# Mutating a Nanobody Against a Two-Component Response Regulator

The target is a two-component response regulator from Flavobacterium; the sequence shown may be one domain of it.

Target sequence: MIIDDNEIDIFIASHVMLKHSFAENIIKYTDPKEALNYLIINQDDTTALPEVILLDIMMPLMNGFEFMENYEQLNNKIKKHCKVFIVSSTIDKEDLQRAEDDINVVGFQVKPIDHKFINSIS

Starting nanobody, with both chains numbered sequentially from their first residue: QVQLQESGGGLVQAGGSLRLSCAAAGRTSSIDATGWFRQAPGKEREFVGTMFLGSGKTYYADSVKGRFIISRDNAKNTVYLQMNSLKPEDTAVYYCAAEERLPLPGHIRHYWGQGTQVTVSS

Every structure and every binding outcome described here was computed, not measured, so whether any of these designs really binds is unknown.

## 1. T50G

According to the prediction, T50G makes the binder no better or worse at holding the target. The starting design therefore remains the incumbent. Position 50 lies in CDR2, the second of the nanobody's three variable loops, where the binder's Thr50 rests against target Phe11. Glycine has no side chain to offer and makes no steady contact with the target. The likely inference is that threonine's small contact contributes little to the predicted binding.

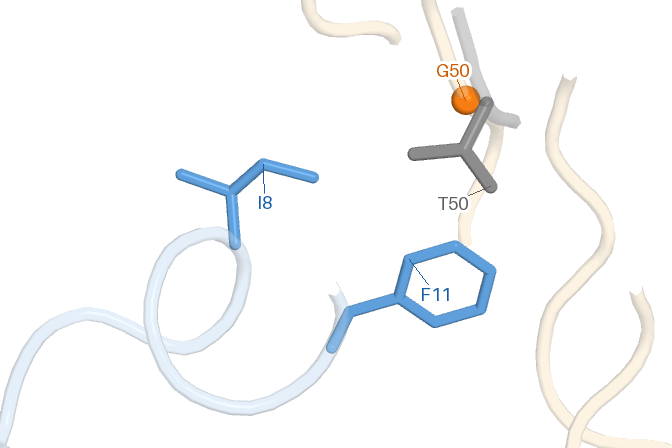
T50G in close-up, with the old side chain in gray, the new residue in orange, and target residues Ile8 and Phe11 in blue. The close-ups each come from a single predicted structure, whose polar contacts are dashed; only those that persist from model to model count as bonds in the text.

## 2. G35R + I108L

Applied to the incumbent, G35R + I108L strongly disfavors binding in the model, and neither mutation is kept. Gly35, in CDR1, comes only marginally close to target Phe11. Ile108, in CDR3, does far more: its backbone hydrogen-bonds with the backbone of target Ile26, while its side chain packs against target Ile26 and Lys28. For the new pair, the model gives no reliable placement of either residue, so there are no new contacts to interpret. Arginine is far larger than glycine and carries a charge, which may be disruptive, but the two mutations came together and their effects cannot be separated.

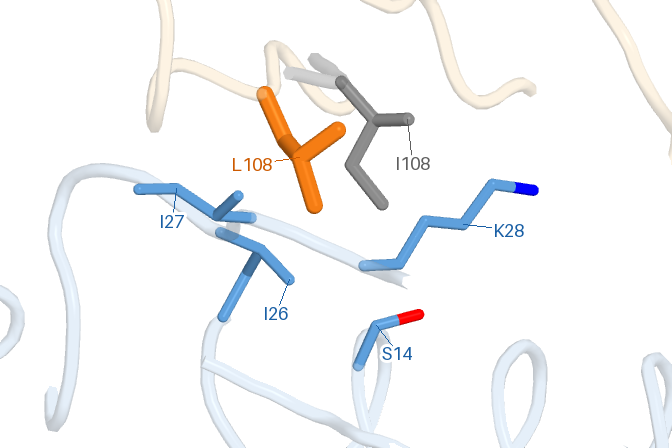
I108L laid onto the earlier design's pose, near target residues Ser14, Ile26, Ile27 and Lys28.

## 3. T50D

With T50D, the binder is predicted to hold the target less firmly. The incumbent keeps Thr50. This is the CDR2 position from the first trial, where threonine touches target Phe11; aspartate has no dependable modelled position there. Since glycine costs nothing at this site, losing threonine's contact is probably not the problem. A more plausible inference is that a negative charge is poorly suited to a spot beside the greasy side chains of target Ile8 and Phe11.

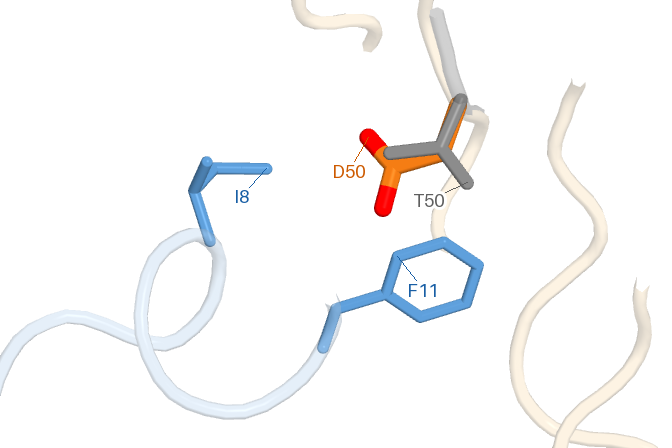
T50D in close-up beside target residues Ile8 and Phe11.

## 4. A97L

The A97L variant shows better predicted binding, and it becomes the new incumbent, so Leu97 is carried forward. Position 97 is near the start of CDR3. The original Ala97 makes only glancing contact with target Phe11 and His15, whereas Leu97 packs properly against Phe11. The probable reason is size and polarity: leucine offers a larger nonpolar surface than alanine, and the aromatic ring of target Phe11 is a suitable partner for it.

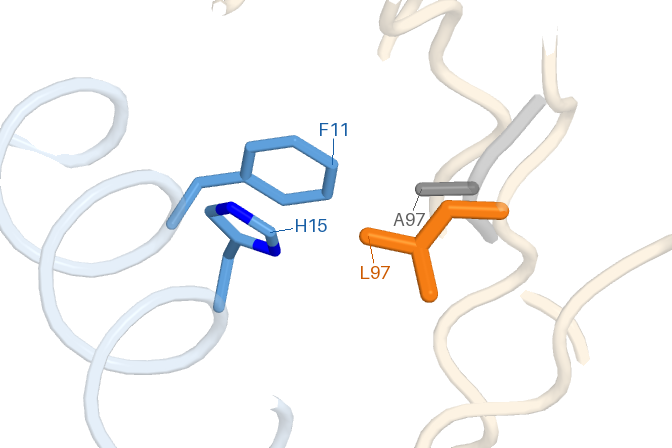
A97L in close-up, with target residues Phe11 and His15.

## 5. G106N

According to the prediction, G106N makes the binder worse at holding the target, so the incumbent keeps Gly106. This CDR3 residue pairs with target Lys28 through a hydrogen bond between the two backbones, and that bond survives the mutation. The surroundings shift: the binder's Arg101 now packs on target Lys28 and its Pro105 on target Ile27 and Tyr38, while its His107 loses Tyr38. On paper this is more contact, not less, so the contacts do not explain the result.

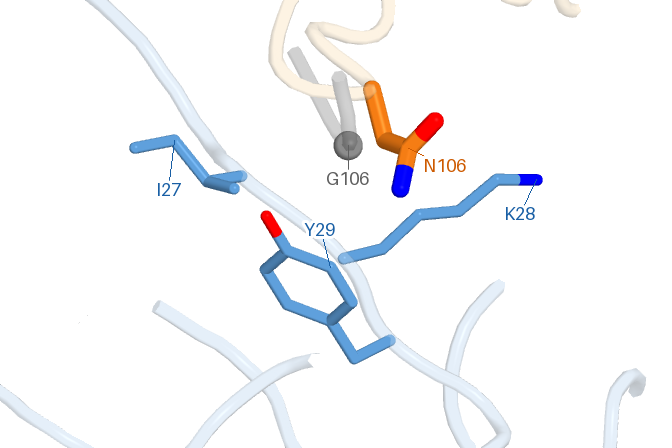
G106N in close-up, with target residues Ile27, Lys28 and Tyr29.

## 6. K57R + G106P

Applied to the incumbent, K57R + G106P disfavors binding, again as a prediction, and both mutations are dropped. Position 57, in CDR2, hardly matters to the contacts: lysine and arginine alike only graze target Glu7. At position 106 the change is greater. Pro106 packs on target Tyr29 and Tyr38, but the backbone hydrogen bond to target Lys28 is gone, and so is the contact between the binder's His107 and Tyr38. Proline's ring constrains its backbone and limits its hydrogen bonding, a likely contributor to the loss, though the pair was never split.

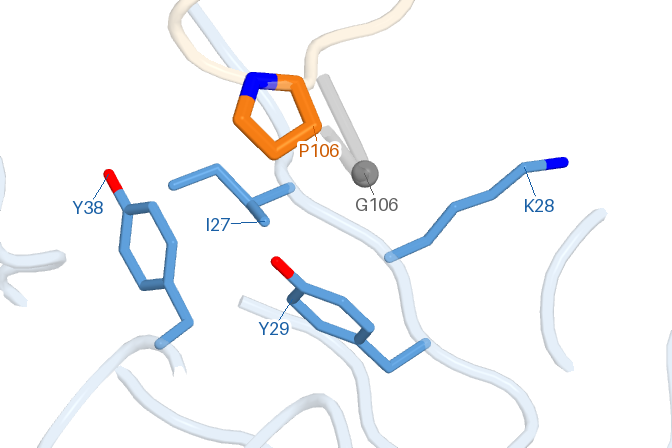
G106P in close-up, with target residues Ile27, Lys28, Tyr29 and Tyr38.

## 7. I108T

With I108T, the binder is predicted to hold the target much less firmly, and Ile108 stays in the incumbent. The backbone hydrogen bond to target Ile26 is preserved, as is packing on target Lys28. What disappears is the side chain's packing on Ile26, along with the contact between the binder's His110 and target His15. The inference is that threonine, smaller and more polar than isoleucine, is a poor substitute against a nonpolar neighbor, even with the backbone pairing intact.

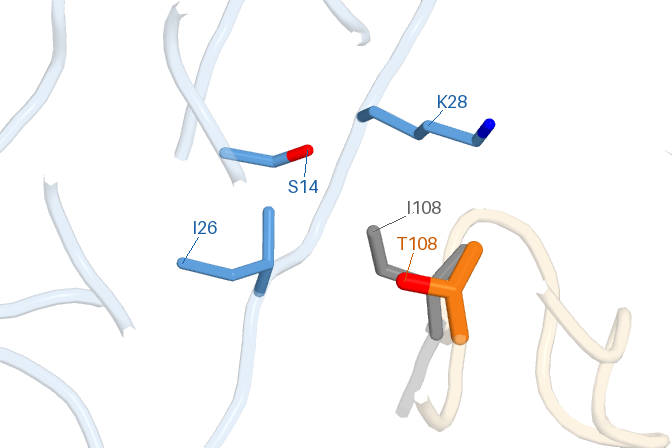
I108T in close-up, with target residues Ser14, Ile26 and Lys28.

## 8. Y59N

The Y59N variant shows much poorer predicted binding, so the incumbent is unchanged. Tyr59, in CDR2, does two jobs: it hydrogen-bonds to target Glu7 and packs on both Glu7 and Ile8. Asn59 keeps only the contact with Ile8, and the binder's nearby Phe52 loses its hold on target Phe11. Asparagine is polar but smaller and not aromatic, so it probably cannot replace tyrosine's combination of broad ring and hydroxyl group.

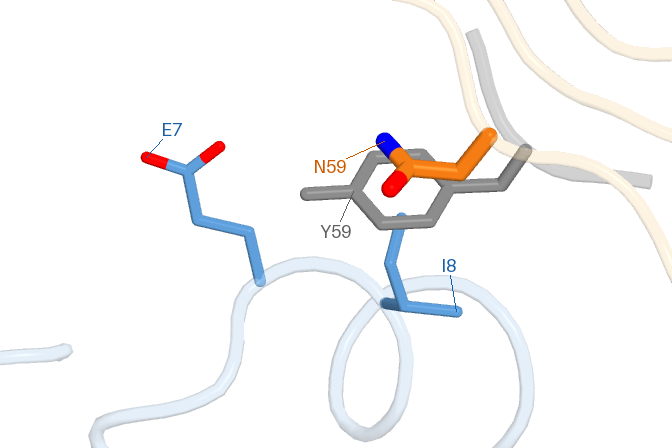
Y59N in close-up, with target residues Glu7 and Ile8.

## 9. A33V

According to the prediction, A33V makes the binder no better or worse at holding the target, and the incumbent retains Ala33. This CDR1 residue packs on target Phe11, and valine does the same. Around it, however, the binder's Phe52 loses its contacts with target Ile8 and Phe11, and its Glu99 loses its packing on Phe11. Valine's extra nonpolar bulk may offset those losses, but the contacts alone do not settle why the outcome is level.

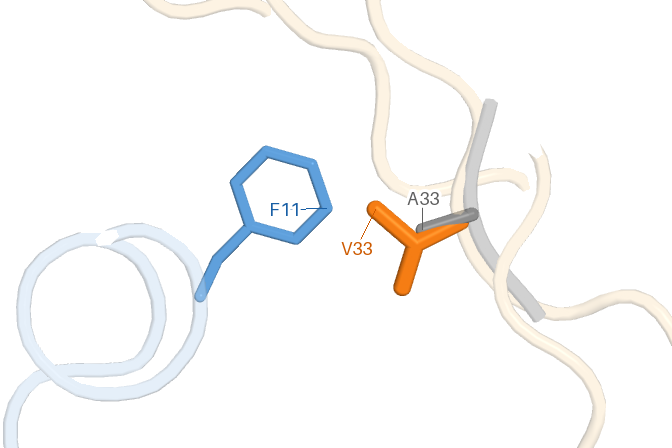
A33V in close-up, with target residue Phe11.

## 10. Y59K + P105K

Applied to the incumbent, Y59K + P105K is predicted to disfavor binding by a wide margin, and neither lysine is carried forward. At position 59, the hydrogen bond to target Glu7 and the packing on it vanish, leaving only contact with Ile8. At position 105, in CDR3, proline merely skims target Ile27, Tyr29 and Tyr38, while Lys105 forms a salt bridge, a pairing of opposite charges, with target Glu34. That new attraction evidently does not rescue the pair in the model. Losing tyrosine's contacts at Glu7 is a plausible cause, as with Y59N, but the mutations were not tested apart.

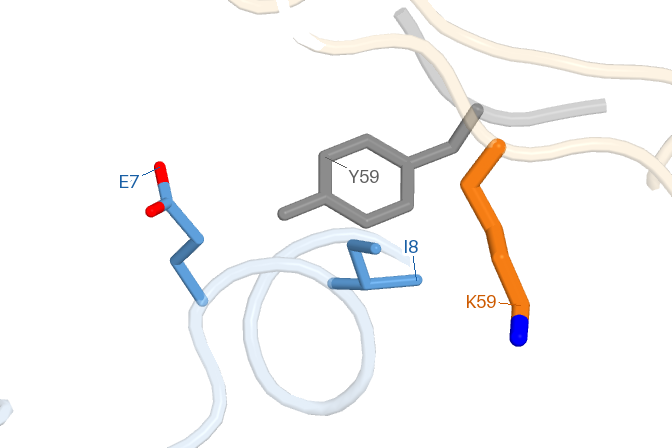
Y59K in close-up, with target residues Glu7 and Ile8.

## 11. T50M

With T50M, the binder is predicted to hold the target much less firmly, so Thr50 remains. In the incumbent, Thr50 packs on target Ile8 and Phe11, and Met50 touches the same two residues. The losses lie nearby: the binder's Ala33 and Phe52 both come away from Phe11, and its Tyr59 gives up the hydrogen bond to target Glu7. Methionine is nonpolar, so polarity is not an obvious objection; its greater length probably crowds the neighboring side chains.

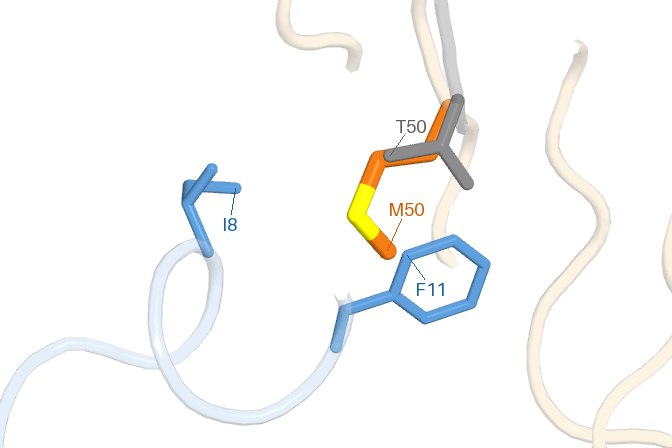
T50M in close-up, with target residues Ile8 and Phe11.

## 12. G35E + G106H

The G35E + G106H variant shows much poorer predicted binding, and the incumbent keeps both glycines. Gly35 only brushes target Phe11, while Gly106 supplies the backbone hydrogen bond to target Lys28. The model cannot place either replacement dependably, so the fate of that bond is unclear. Both new side chains are much bulkier than glycine, which may be part of the trouble, but the result belongs to the pair.

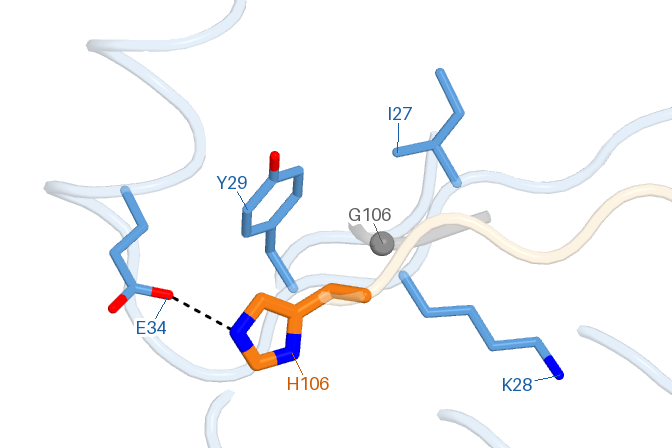
G106H in close-up, with target residues Ile27, Lys28, Tyr29 and Glu34.

## 13. H107F + H110T

According to the prediction, H107F + H110T makes the binder worse at holding the target, and both histidines stay. Both positions are in CDR3. Phe107 reproduces the packing of His107 on target Ile27 and Tyr38. Thr110 changes more: His110 packs on target Ser14, His15 and Leu18, while threonine keeps only His15, adding a hydrogen bond to it. The binder's Leu97 and Glu99 also gain contacts with His15, but its Trp112 loses one there, and its Phe52 leaves Ile8. Threonine's smaller size probably explains the narrower reach at position 110, though the pair as a whole carries the outcome.

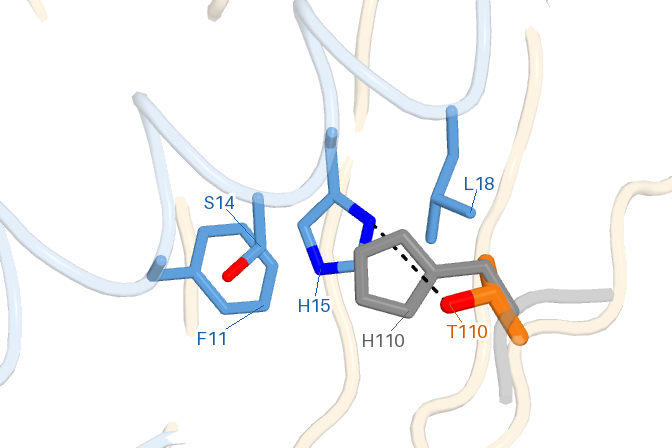
H110T in close-up, with target residues Phe11, Ser14, His15 and Leu18.

## 14. E100Q + G106N

Applied to the incumbent, E100Q + G106N favors binding, according to the model. This design becomes the new incumbent, carrying Gln100 and Asn106 alongside Leu97. Position 100, in CDR3, has no steady target contact before or after the change, which removes a negative charge. Asn106 keeps the backbone pairing with target Lys28, and its side chain adds a hydrogen bond to Lys28's backbone and packs on target Tyr29. G106N alone was predicted to be worse against the same incumbent, so the gain depends on the combination. How Gln100 helps is not visible in the contacts, and E100Q was never tried alone.

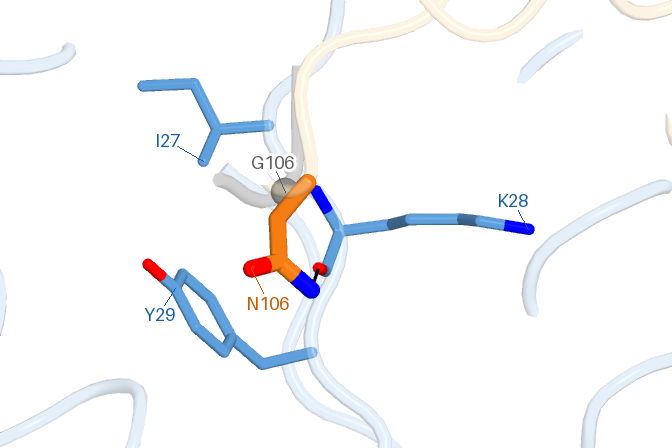
G106N in close-up, with target residues Ile27, Lys28 and Tyr29.

## 15. Y59F + N106K

With Y59F + N106K, the binder is predicted to hold the target much less firmly, so Tyr59 and Asn106 stay. Tyr59 brings its hydrogen bond to target Glu7, and Asn106 its bonds to target Lys28 and packing on Tyr29. Neither replacement has a trustworthy modelled position. Phenylalanine lacks tyrosine's hydroxyl and so cannot make the side-chain hydrogen bond to Glu7, a likely handicap, but the share owed to each mutation is unknown.

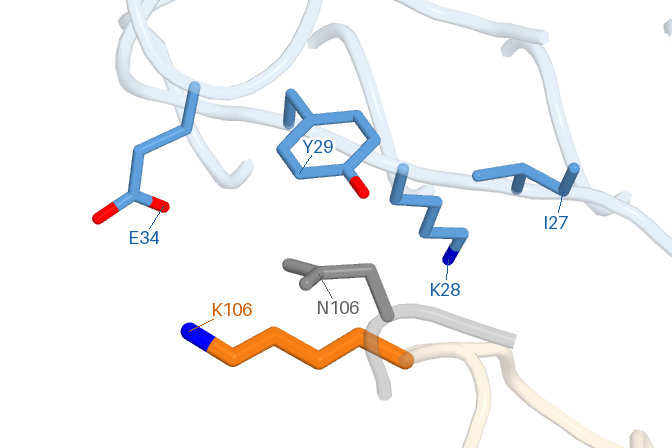
N106K in close-up, with target residues Ile27, Lys28, Tyr29 and Glu34.

## 16. R109Y

The R109Y variant shows much poorer predicted binding, and Arg109 is retained. This CDR3 residue sits at the margin, lightly touching target Leu18, Glu24 and Asn25; Tyr109 reaches only Asn25, and faintly. Elsewhere, the binder's Asp32 gains a salt bridge with target Lys28, but its Asn106 loses Tyr29 and its His107 loses Tyr38. Removing a positive charge near target Glu24 may hurt, though such light contacts do not fully account for so large a drop.

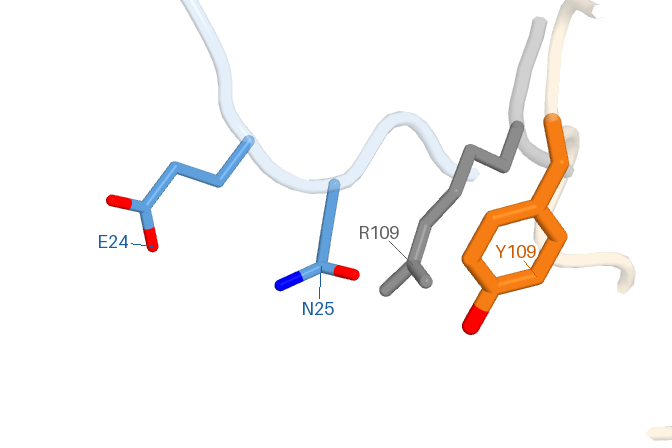
R109Y in close-up, with target residues Glu24 and Asn25.

## The final design

The overall best is the design from trial 14, which differs from the start by A97L + E100Q + G106N. It is predicted to bind far better than the starting nanobody, with moderate confidence in its modelled interface.

Final nanobody sequence: QVQLQESGGGLVQAGGSLRLSCAAAGRTSSIDATGWFRQAPGKEREFVGTMFLGSGKTYYADSVKGRFIISRDNAKNTVYLQMNSLKPEDTAVYYCLAEQRLPLPNHIRHYWGQGTQVTVSS

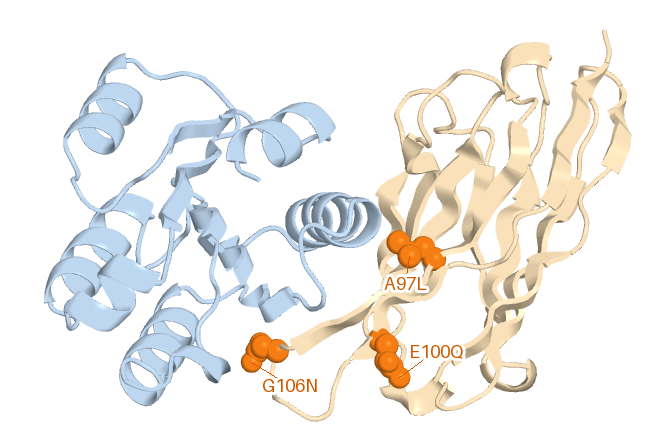
The whole final complex, with the target in pale blue, the binder in pale orange, and the side chains that differ from the start as orange spheres.

## What this target wants from a binder

The predictions favor a nonpolar surface against the target's helical patch of Ile8, Phe11 and Ile12. Binder residues Phe37, Phe47 and Phe52 contribute to it, though none was mutated. Leu97 strengthens it at Phe11. Position 50 calls for something small: threonine and glycine rank alike, while aspartate and methionine both lose.

At the edge of that patch, position 59 favors tyrosine, which both packs and hydrogen-bonds at target Glu7. Asparagine fails alone, and lysine and phenylalanine fail in pairs.

Along the target strand, CDR3 needs its backbone pairing with Ile26 and Lys28, plus a nonpolar side chain at 108. Isoleucine serves well; threonine does not, and leucine was tried only beside G35R. Position 106 depends on its context: asparagine is favored with Gln100 but not with Glu100, while proline, histidine and lysine all appear in losing pairs. Glu99 faces target Lys28 with the opposite charge, a sensible feature to keep, although it was never tested.

Histidine at 110 and arginine at 109 are also worth keeping, the former with some doubt because H110T came with H107F. Large charged residues at position 35 are best avoided, with similar caution, since both were tested in pairs. The broader lesson is that an added contact does not guarantee better predicted binding: what a mutation does to its neighbors matters too.